Reading mutations in a nanobody against HypA

HypA is a bacterial hydrogenase maturation factor that helps deliver nickel to hydrogenases. The site considered here is a strand near its C-terminus, together with a neighbouring helix.

Target sequence: MSLAMNIVELVSAKAQDAGGQRVTSVELEAGTLSGVMVEALVFCFEAAARNTLAEGARLEVREVEGCGRCQGCGHSFALDSLLAQCPQCGGYGVETLQGRELKVVSLTVDE

Starting nanobody: EVQLVESGGGLVQPGGSLTLSCAASGSISSFNSMAWYRQAPGKKRELVAGIESDGYTLYMDSVKGRFTISRDNAKNSVYLQMNSLRAEDTAVYYCAAGKGRLATEYLDYWGQGTLVTVSS

Modelled complex:
Amino acid sequence: MSLAMNIVELVSAKAQDAGGQRVTSVELEAGTLSGVMVEALVFCFEAAARNTLAEGARLEVREVEGCGRCQGCGHSFALDSLLAQCPQCGGYGVETLQGRELKVVSLTVDE
Amino acid sequence: EVQLVESGGGLVQPGGSLTLSCAASGSISSFNSMAWYRQAPGKKRELVAGIESDGYTLYMDSVKGRFTISRDNAKNSVYLQMNSLRAEDTAVYYCAAGKGRLATEYLDYWGQGTLVTVSS
Repeated sequence: MSLAMNIVELVSAKAQDAGGQRVTSVELEAGTLSGVMVEALVFCFEAAARNTLAEGARLEVREVEGCGRCQGCGHSFALDSLLAQCPQCGGYGVETLQGRELKVVSLTVDE
Repeated sequence: EVQLVESGGGLVQPGGSLTLSCAASGSISSFNSMAWYRQAPGKKRELVAGIESDGYTLYMDSVKGRFTISRDNAKNSVYLQMNSLRAEDTAVYYCAAGKGRLATEYLDYWGQGTLVTVSS
């Protein structure tokens, strides 16, 4: 719920800056390593948006697949957890390249 | 002194596509907000789409999914890709730029406009 409320506050502020128009959709980028349960967030967003400029808006989530690089051998591979072993060399020193994103990337407003 | 010059307007059939370009005489990297506005005959000028320097975009609902705004700082240009055009898209389209966030009242630089007519 608090993540959904924070998104609603952010997009309501952006809509007010742009002229106070109702928000019809929100595009959110969420990494697979962000800890966000997308279906739950979409569901909670609807409730959090009541009585705001975002009421009735669709929350569209783009997932960003996690990707890491082994610091021992340089191999890049998909990450779906914080506990990762390089599939090439078996090492545990893995740098996260992407998958922690959580941001609003686009807003659509009604005339 | 920044000057914005629009191009790419013209006559197009419903369902067609156009790409509008806005060339700046100065560097657009100094502006946080760039936007396209339009004004149809007898109507107020309205924001169509905007883009901020961090890539955040804003669209009118009536153009969402049909229009795409983009910026290319290397070419000092902002573009509006218009697909699936409709008669109600007929208007003069204006490019605008400013240092603040996307808002109707703080864009300080405006082009002269380019006409788009959608007619069968």

All structures and outcomes below come from computational predictions of the interface, not from measurements. Residues are numbered sequentially along each chain, without an antibody numbering scheme.

In the starting model, the nanobody's Thr57, Tyr59 and Asp61 pair backbone to backbone with the target strand at Val105, Leu107 and Val109. Each mutant is made from and compared with the baseline, the best nanobody so far.

Q: What happens with T57Q in CDR2 and R101S in CDR3?

A: Computed binding goes down sharply. Thr57 hydrogen-bonds to target Ser106 in addition to pairing with the strand, and Arg101 forms a salt bridge with target Asp17. The mutant cannot be placed reliably, and neither mutation can be blamed alone.

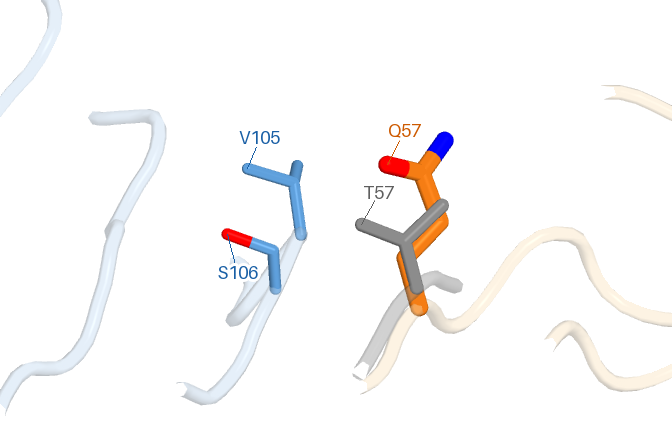
T57Q beside target Val105 and Ser106, with the old side chain gray, the new one orange and target residues blue. The close-ups each come from a single predicted structure, whose polar contacts are dashed; the text counts only contacts that most of the models share.

Q: How do T57V and Y59A in CDR2 fare with L102H in CDR3?

A: They come out behind in the prediction. Both CDR2 positions pair with the target strand, while Leu102 grazes the helix. Valine lacks threonine's hydroxyl and alanine favors strands less than tyrosine does, but with the mutant's placement uncertain, these are only possible causes.

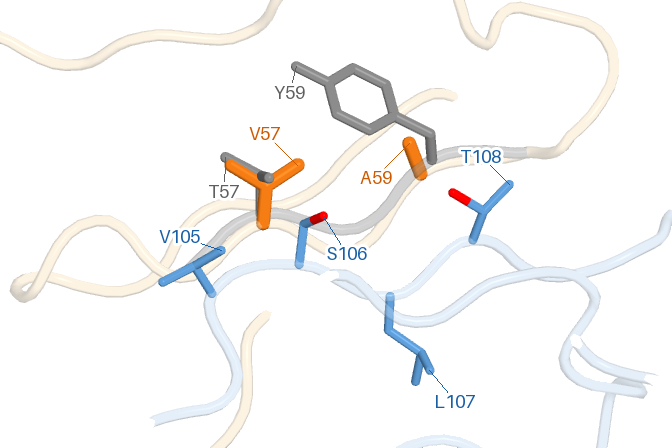
T57V and Y59A beside target Val105 through Thr108.

Q: What does Y56S in CDR2 do?

A: It brings a large predicted loss. Tyr56 rests against target Lys14, Ser106 and Leu107, spanning helix and strand. No dependable arrangement emerges with serine, which is probably too small and polar to fill that space.

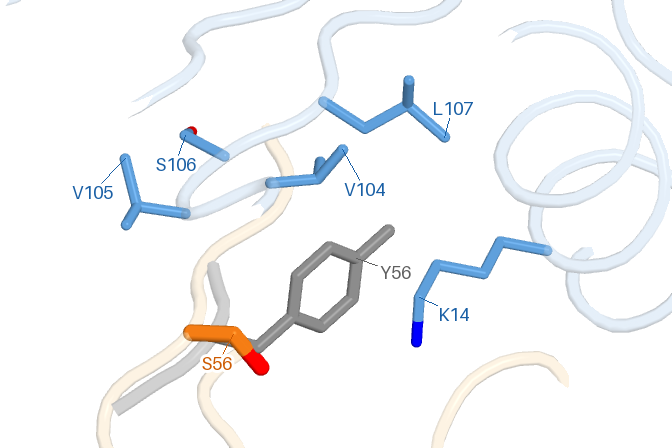
Y56S laid onto the baseline's pose, near target Lys14 and Val104 through Leu107.

Q: What about T57H alone?

A: The modelled interaction gets weaker, so the starting design remains the baseline. Threonine's compact, branched side chain suits strands and offers a hydroxyl beside target Ser106. Histidine may fit less well, though its contacts are unresolved.

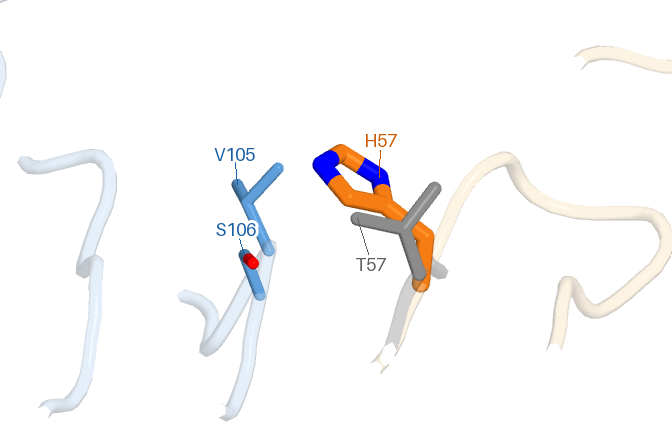
T57H beside target Val105 and Ser106.

Q: What follows from Y56L, Y59L and L102F together?

A: Computed binding goes up, and this mutant becomes the baseline. Leu56 keeps contact with target Lys14 and Leu107 and trades Ser106 for the nonpolar Val104 and Val105. Leu59 preserves the backbone pairing, and Phe102 settles against target Ala18, which leucine only brushed. Better hydrophobic packing is a plausible cause, though this mutant cannot apportion the credit.

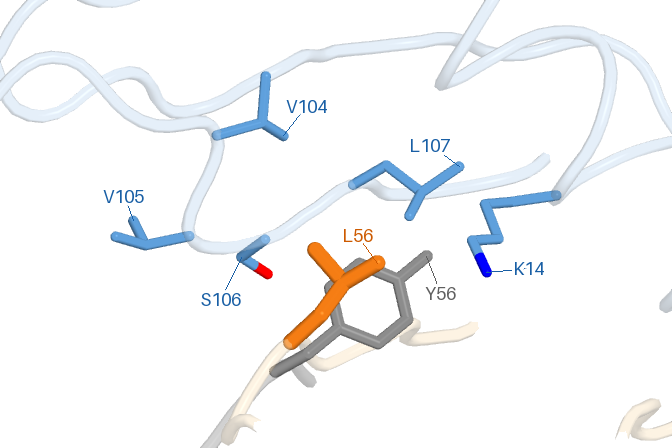
Y56L among target Lys14 and Val104 through Leu107.

Q: How does L58F in CDR2 fare with F102K?

A: This is a much poorer predicted binder. Leu58 lies against target Leu107 and Val109, whereas Phe58 leaves Val109 and reaches Lys14 and Ala18 on the helix. Lys102 gives up the packing on target Ala18, and the nanobody's Arg101 loses its salt bridge. Either mutation could be responsible.

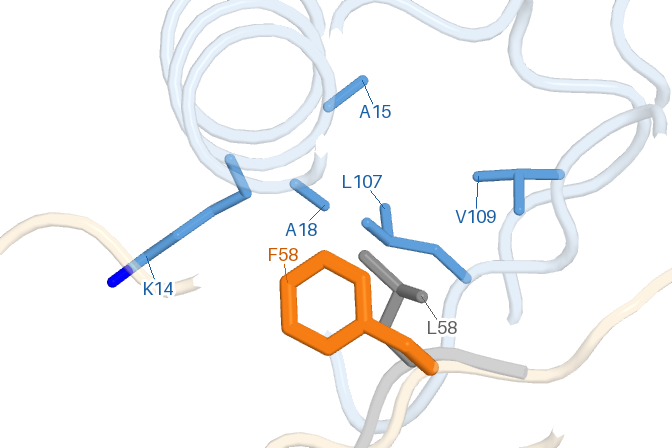
L58F among target Lys14, Ala15, Ala18, Leu107 and Val109.

Q: What does L56Y do?

A: Computed binding drops steeply. Leucine's contacts with target Lys14, Val104, Val105 and Leu107 give way to an uncertain placement. This single reversal suggests that Y56L mattered in the earlier gain, perhaps because tyrosine's hydroxyl sits poorly among nonpolar neighbours.

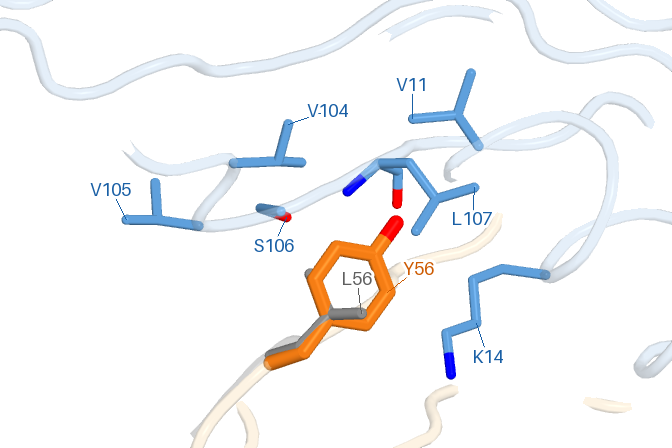
L56Y laid onto the baseline's pose, near target Val11, Lys14 and Val104 through Leu107.

Q: What happens when L56H joins G100L and F102K in CDR3?

A: The modelled interaction gets far weaker. Polar residues replace two hydrophobic contacts, Leu56 at the target strand and Phe102 at the helix, while leucine adds bulk near target Asp17. Any of these might contribute, and there is no trustworthy pose to distinguish them.

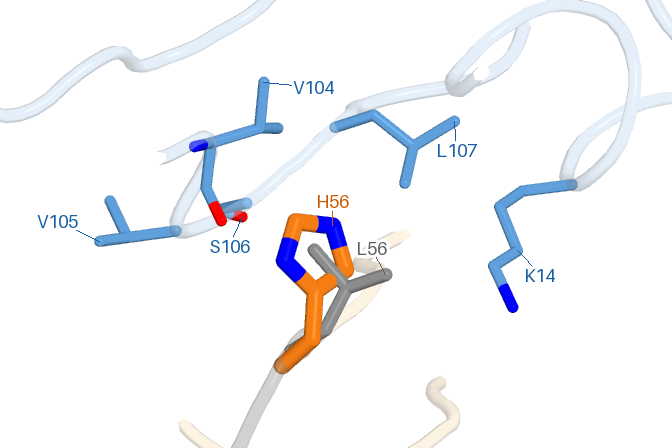
L56H laid onto the baseline's pose, near target Lys14 and Val104 through Leu107.

Q: What about L58H, L59F and G100R?

A: The mutant falls well behind in the prediction, and its position on HypA is unclear. Histidine may be a poor substitute for Leu58 against the nonpolar target Leu107 and Val109, but the other mutations could also matter.

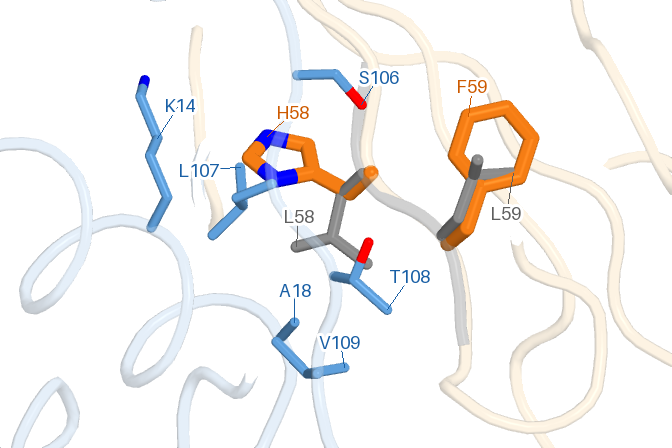
L58H and L59F laid onto the baseline's pose, near target Lys14, Ala18 and Ser106 through Val109.

Q: How does L56F fare?

A: It gives a predicted gain and is carried forward. Phe56 keeps all of leucine's partners and adds target Ser106, to which the nanobody's Thr57 gains a backbone hydrogen bond. Phenylalanine is tyrosine without the hydroxyl, so the comparison suggests that the ring fits and the polar tip is the liability.

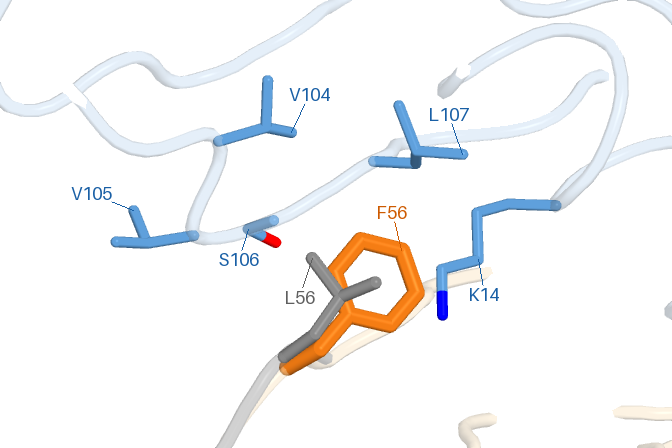
L56F among target Lys14 and Val104 through Leu107.

Q: What follows from L59M?

A: Computed binding is about level, and the baseline keeps Leu59. Methionine makes the same backbone bonds to target Leu107 and Val109, which may explain the tolerance. Nearby in the nanobody, Leu58 gains contact with target Ala18, while Thr57 loses its bonds to target Ser106.

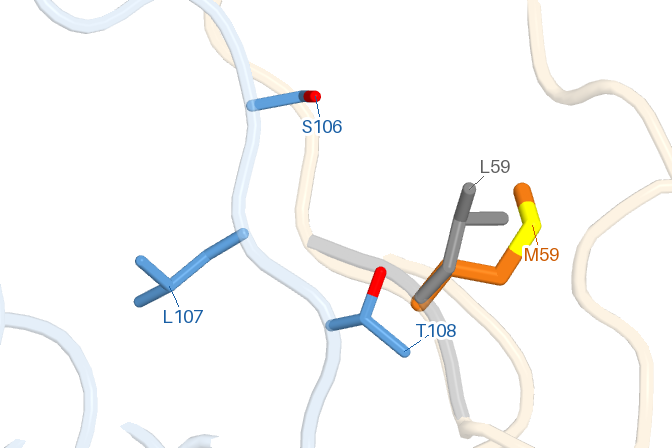
L59M beside target Ser106, Leu107 and Thr108.

Q: What do E52H and F56E, both in CDR2, do together?

A: They make a far poorer predicted binder, with no reliable placement. E52H removes the acid that forms a salt bridge with target Lys14, and F56E puts a charge where a hydrophobic ring was packed. Both are plausible costs.

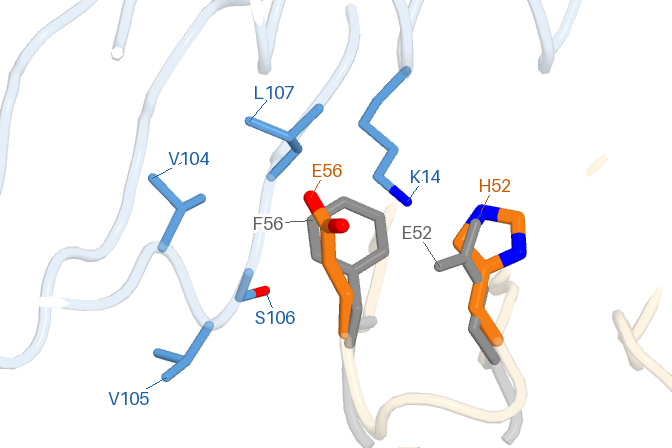
F56E and E52H laid onto the baseline's pose, near target Lys14 and Val104 through Leu107.

Q: What happens with F56W, R101K and F102W?

A: Computed binding goes down. Trp56 hydrogen-bonds to the backbone of target Val104 but loses contact with target Ser106. Lys101 touches target Asp17 without arginine's salt bridge, while Trp102 adds a backbone bond to that same residue. New hydrogen bonds do not guarantee a gain.

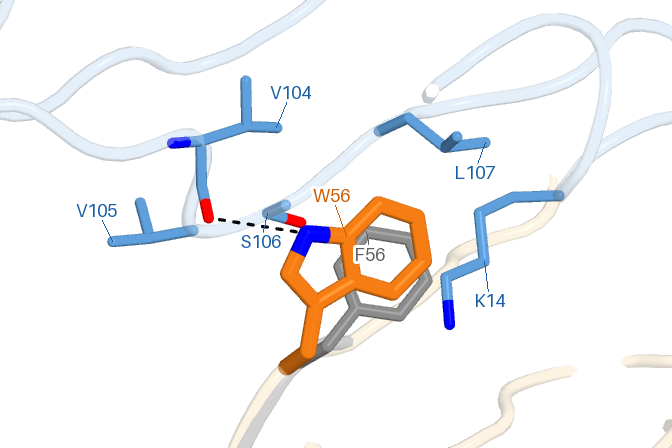
F56W among target Lys14 and Val104 through Leu107.

Q: What about F102W alone?

A: The modelled interaction is essentially unchanged, so Phe102 stays. Tryptophan also rests on target Ala18, and its added backbone bond to target Asp17 brings no clear benefit. This points to F56W, R101K or both as the source of the previous loss.

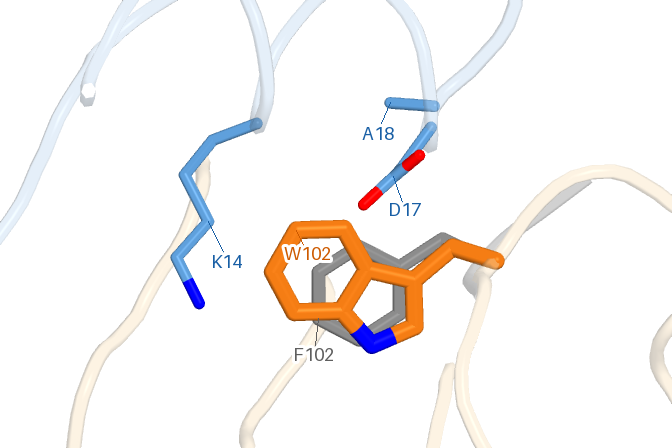
F102W beside target Lys14, Asp17 and Ala18.

Q: How do F56V, L58D and L59Y fare?

A: The predicted loss is large. Valine has less reach than Phe56, and aspartate brings a charge where Leu58 meets target Leu107 and Val109. Lost hydrophobic packing is a likely cause, although the mutant's contacts cannot be established.

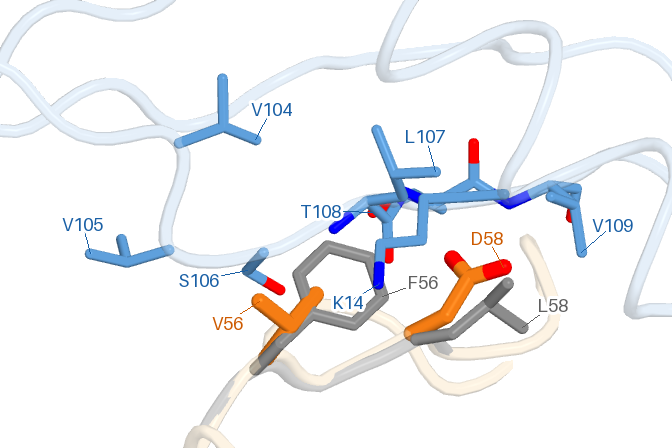
F56V and L58D laid onto the baseline's pose, near target Lys14 and Val104 through Val109.

Q: What follows from L59Y with R101G?

A: This mutant comes out far ahead in the prediction and becomes the baseline. Tyr59 keeps the backbone pairing. Gly101 gives up the salt bridge to target Asp17, but the nanobody's Phe102 now bonds to that residue's backbone and its Tyr106 leans against it. Glycine may let CDR3 settle closer to the helix, though neither mutation is tested alone.

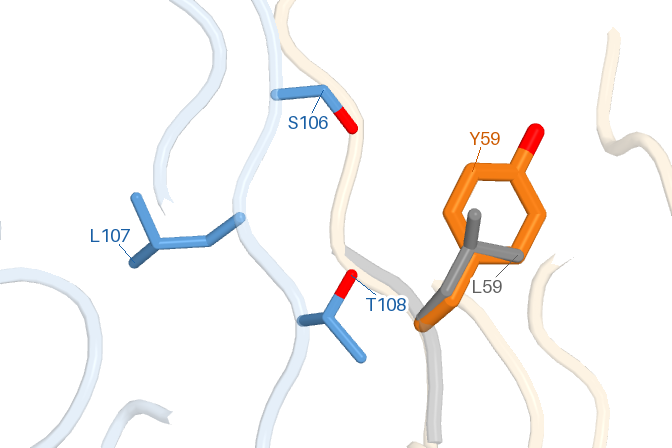
L59Y beside target Ser106, Leu107 and Thr108.

That mutant is the best overall. It differs from the start by Y56F, R101G and L102F, and is a far better predicted binder with a confidently modelled interface.

Final nanobody: EVQLVESGGGLVQPGGSLTLSCAASGSISSFNSMAWYRQAPGKKRELVAGIESDGFTLYMDSVKGRFTISRDNAKNSVYLQMNSLRAEDTAVYYCAAGKGGFATEYLDYWGQGTLVTVSS

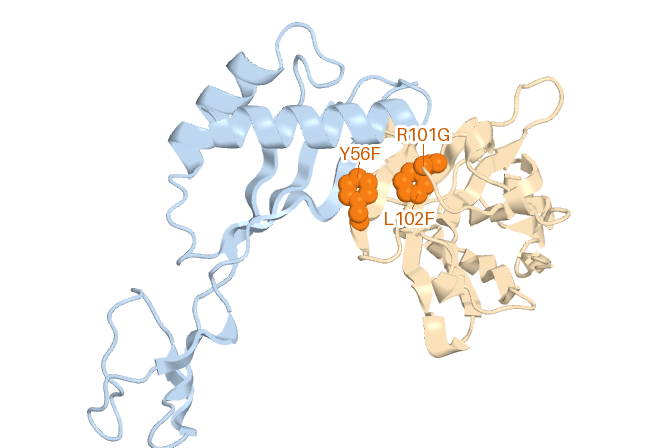
The final complex, with HypA pale blue, the nanobody pale orange and side chains that differ from the start as orange spheres.

The predictions favor a binder whose residues 57, 59 and 61 pair with HypA's strand through their backbones. Threonine is preferred at 57, while 59 accommodates tyrosine, leucine or methionine, with tyrosine in the best design. Hydrophobic side chains support that pairing: phenylalanine ahead of leucine at 56, and leucine at 58. Against the target helix, the favored combination is Glu52 near target Lys14, glycine at 101, and phenylalanine or tryptophan at 102 over target Ala18. A salt bridge to target Asp17 appears dispensable.

The clearest choices to avoid are serine or tyrosine at 56 and histidine at 57. Charged residues at 56, 58 or 102 and rings at 58 also look unfavorable in the predictions, though that evidence comes only from combined mutations.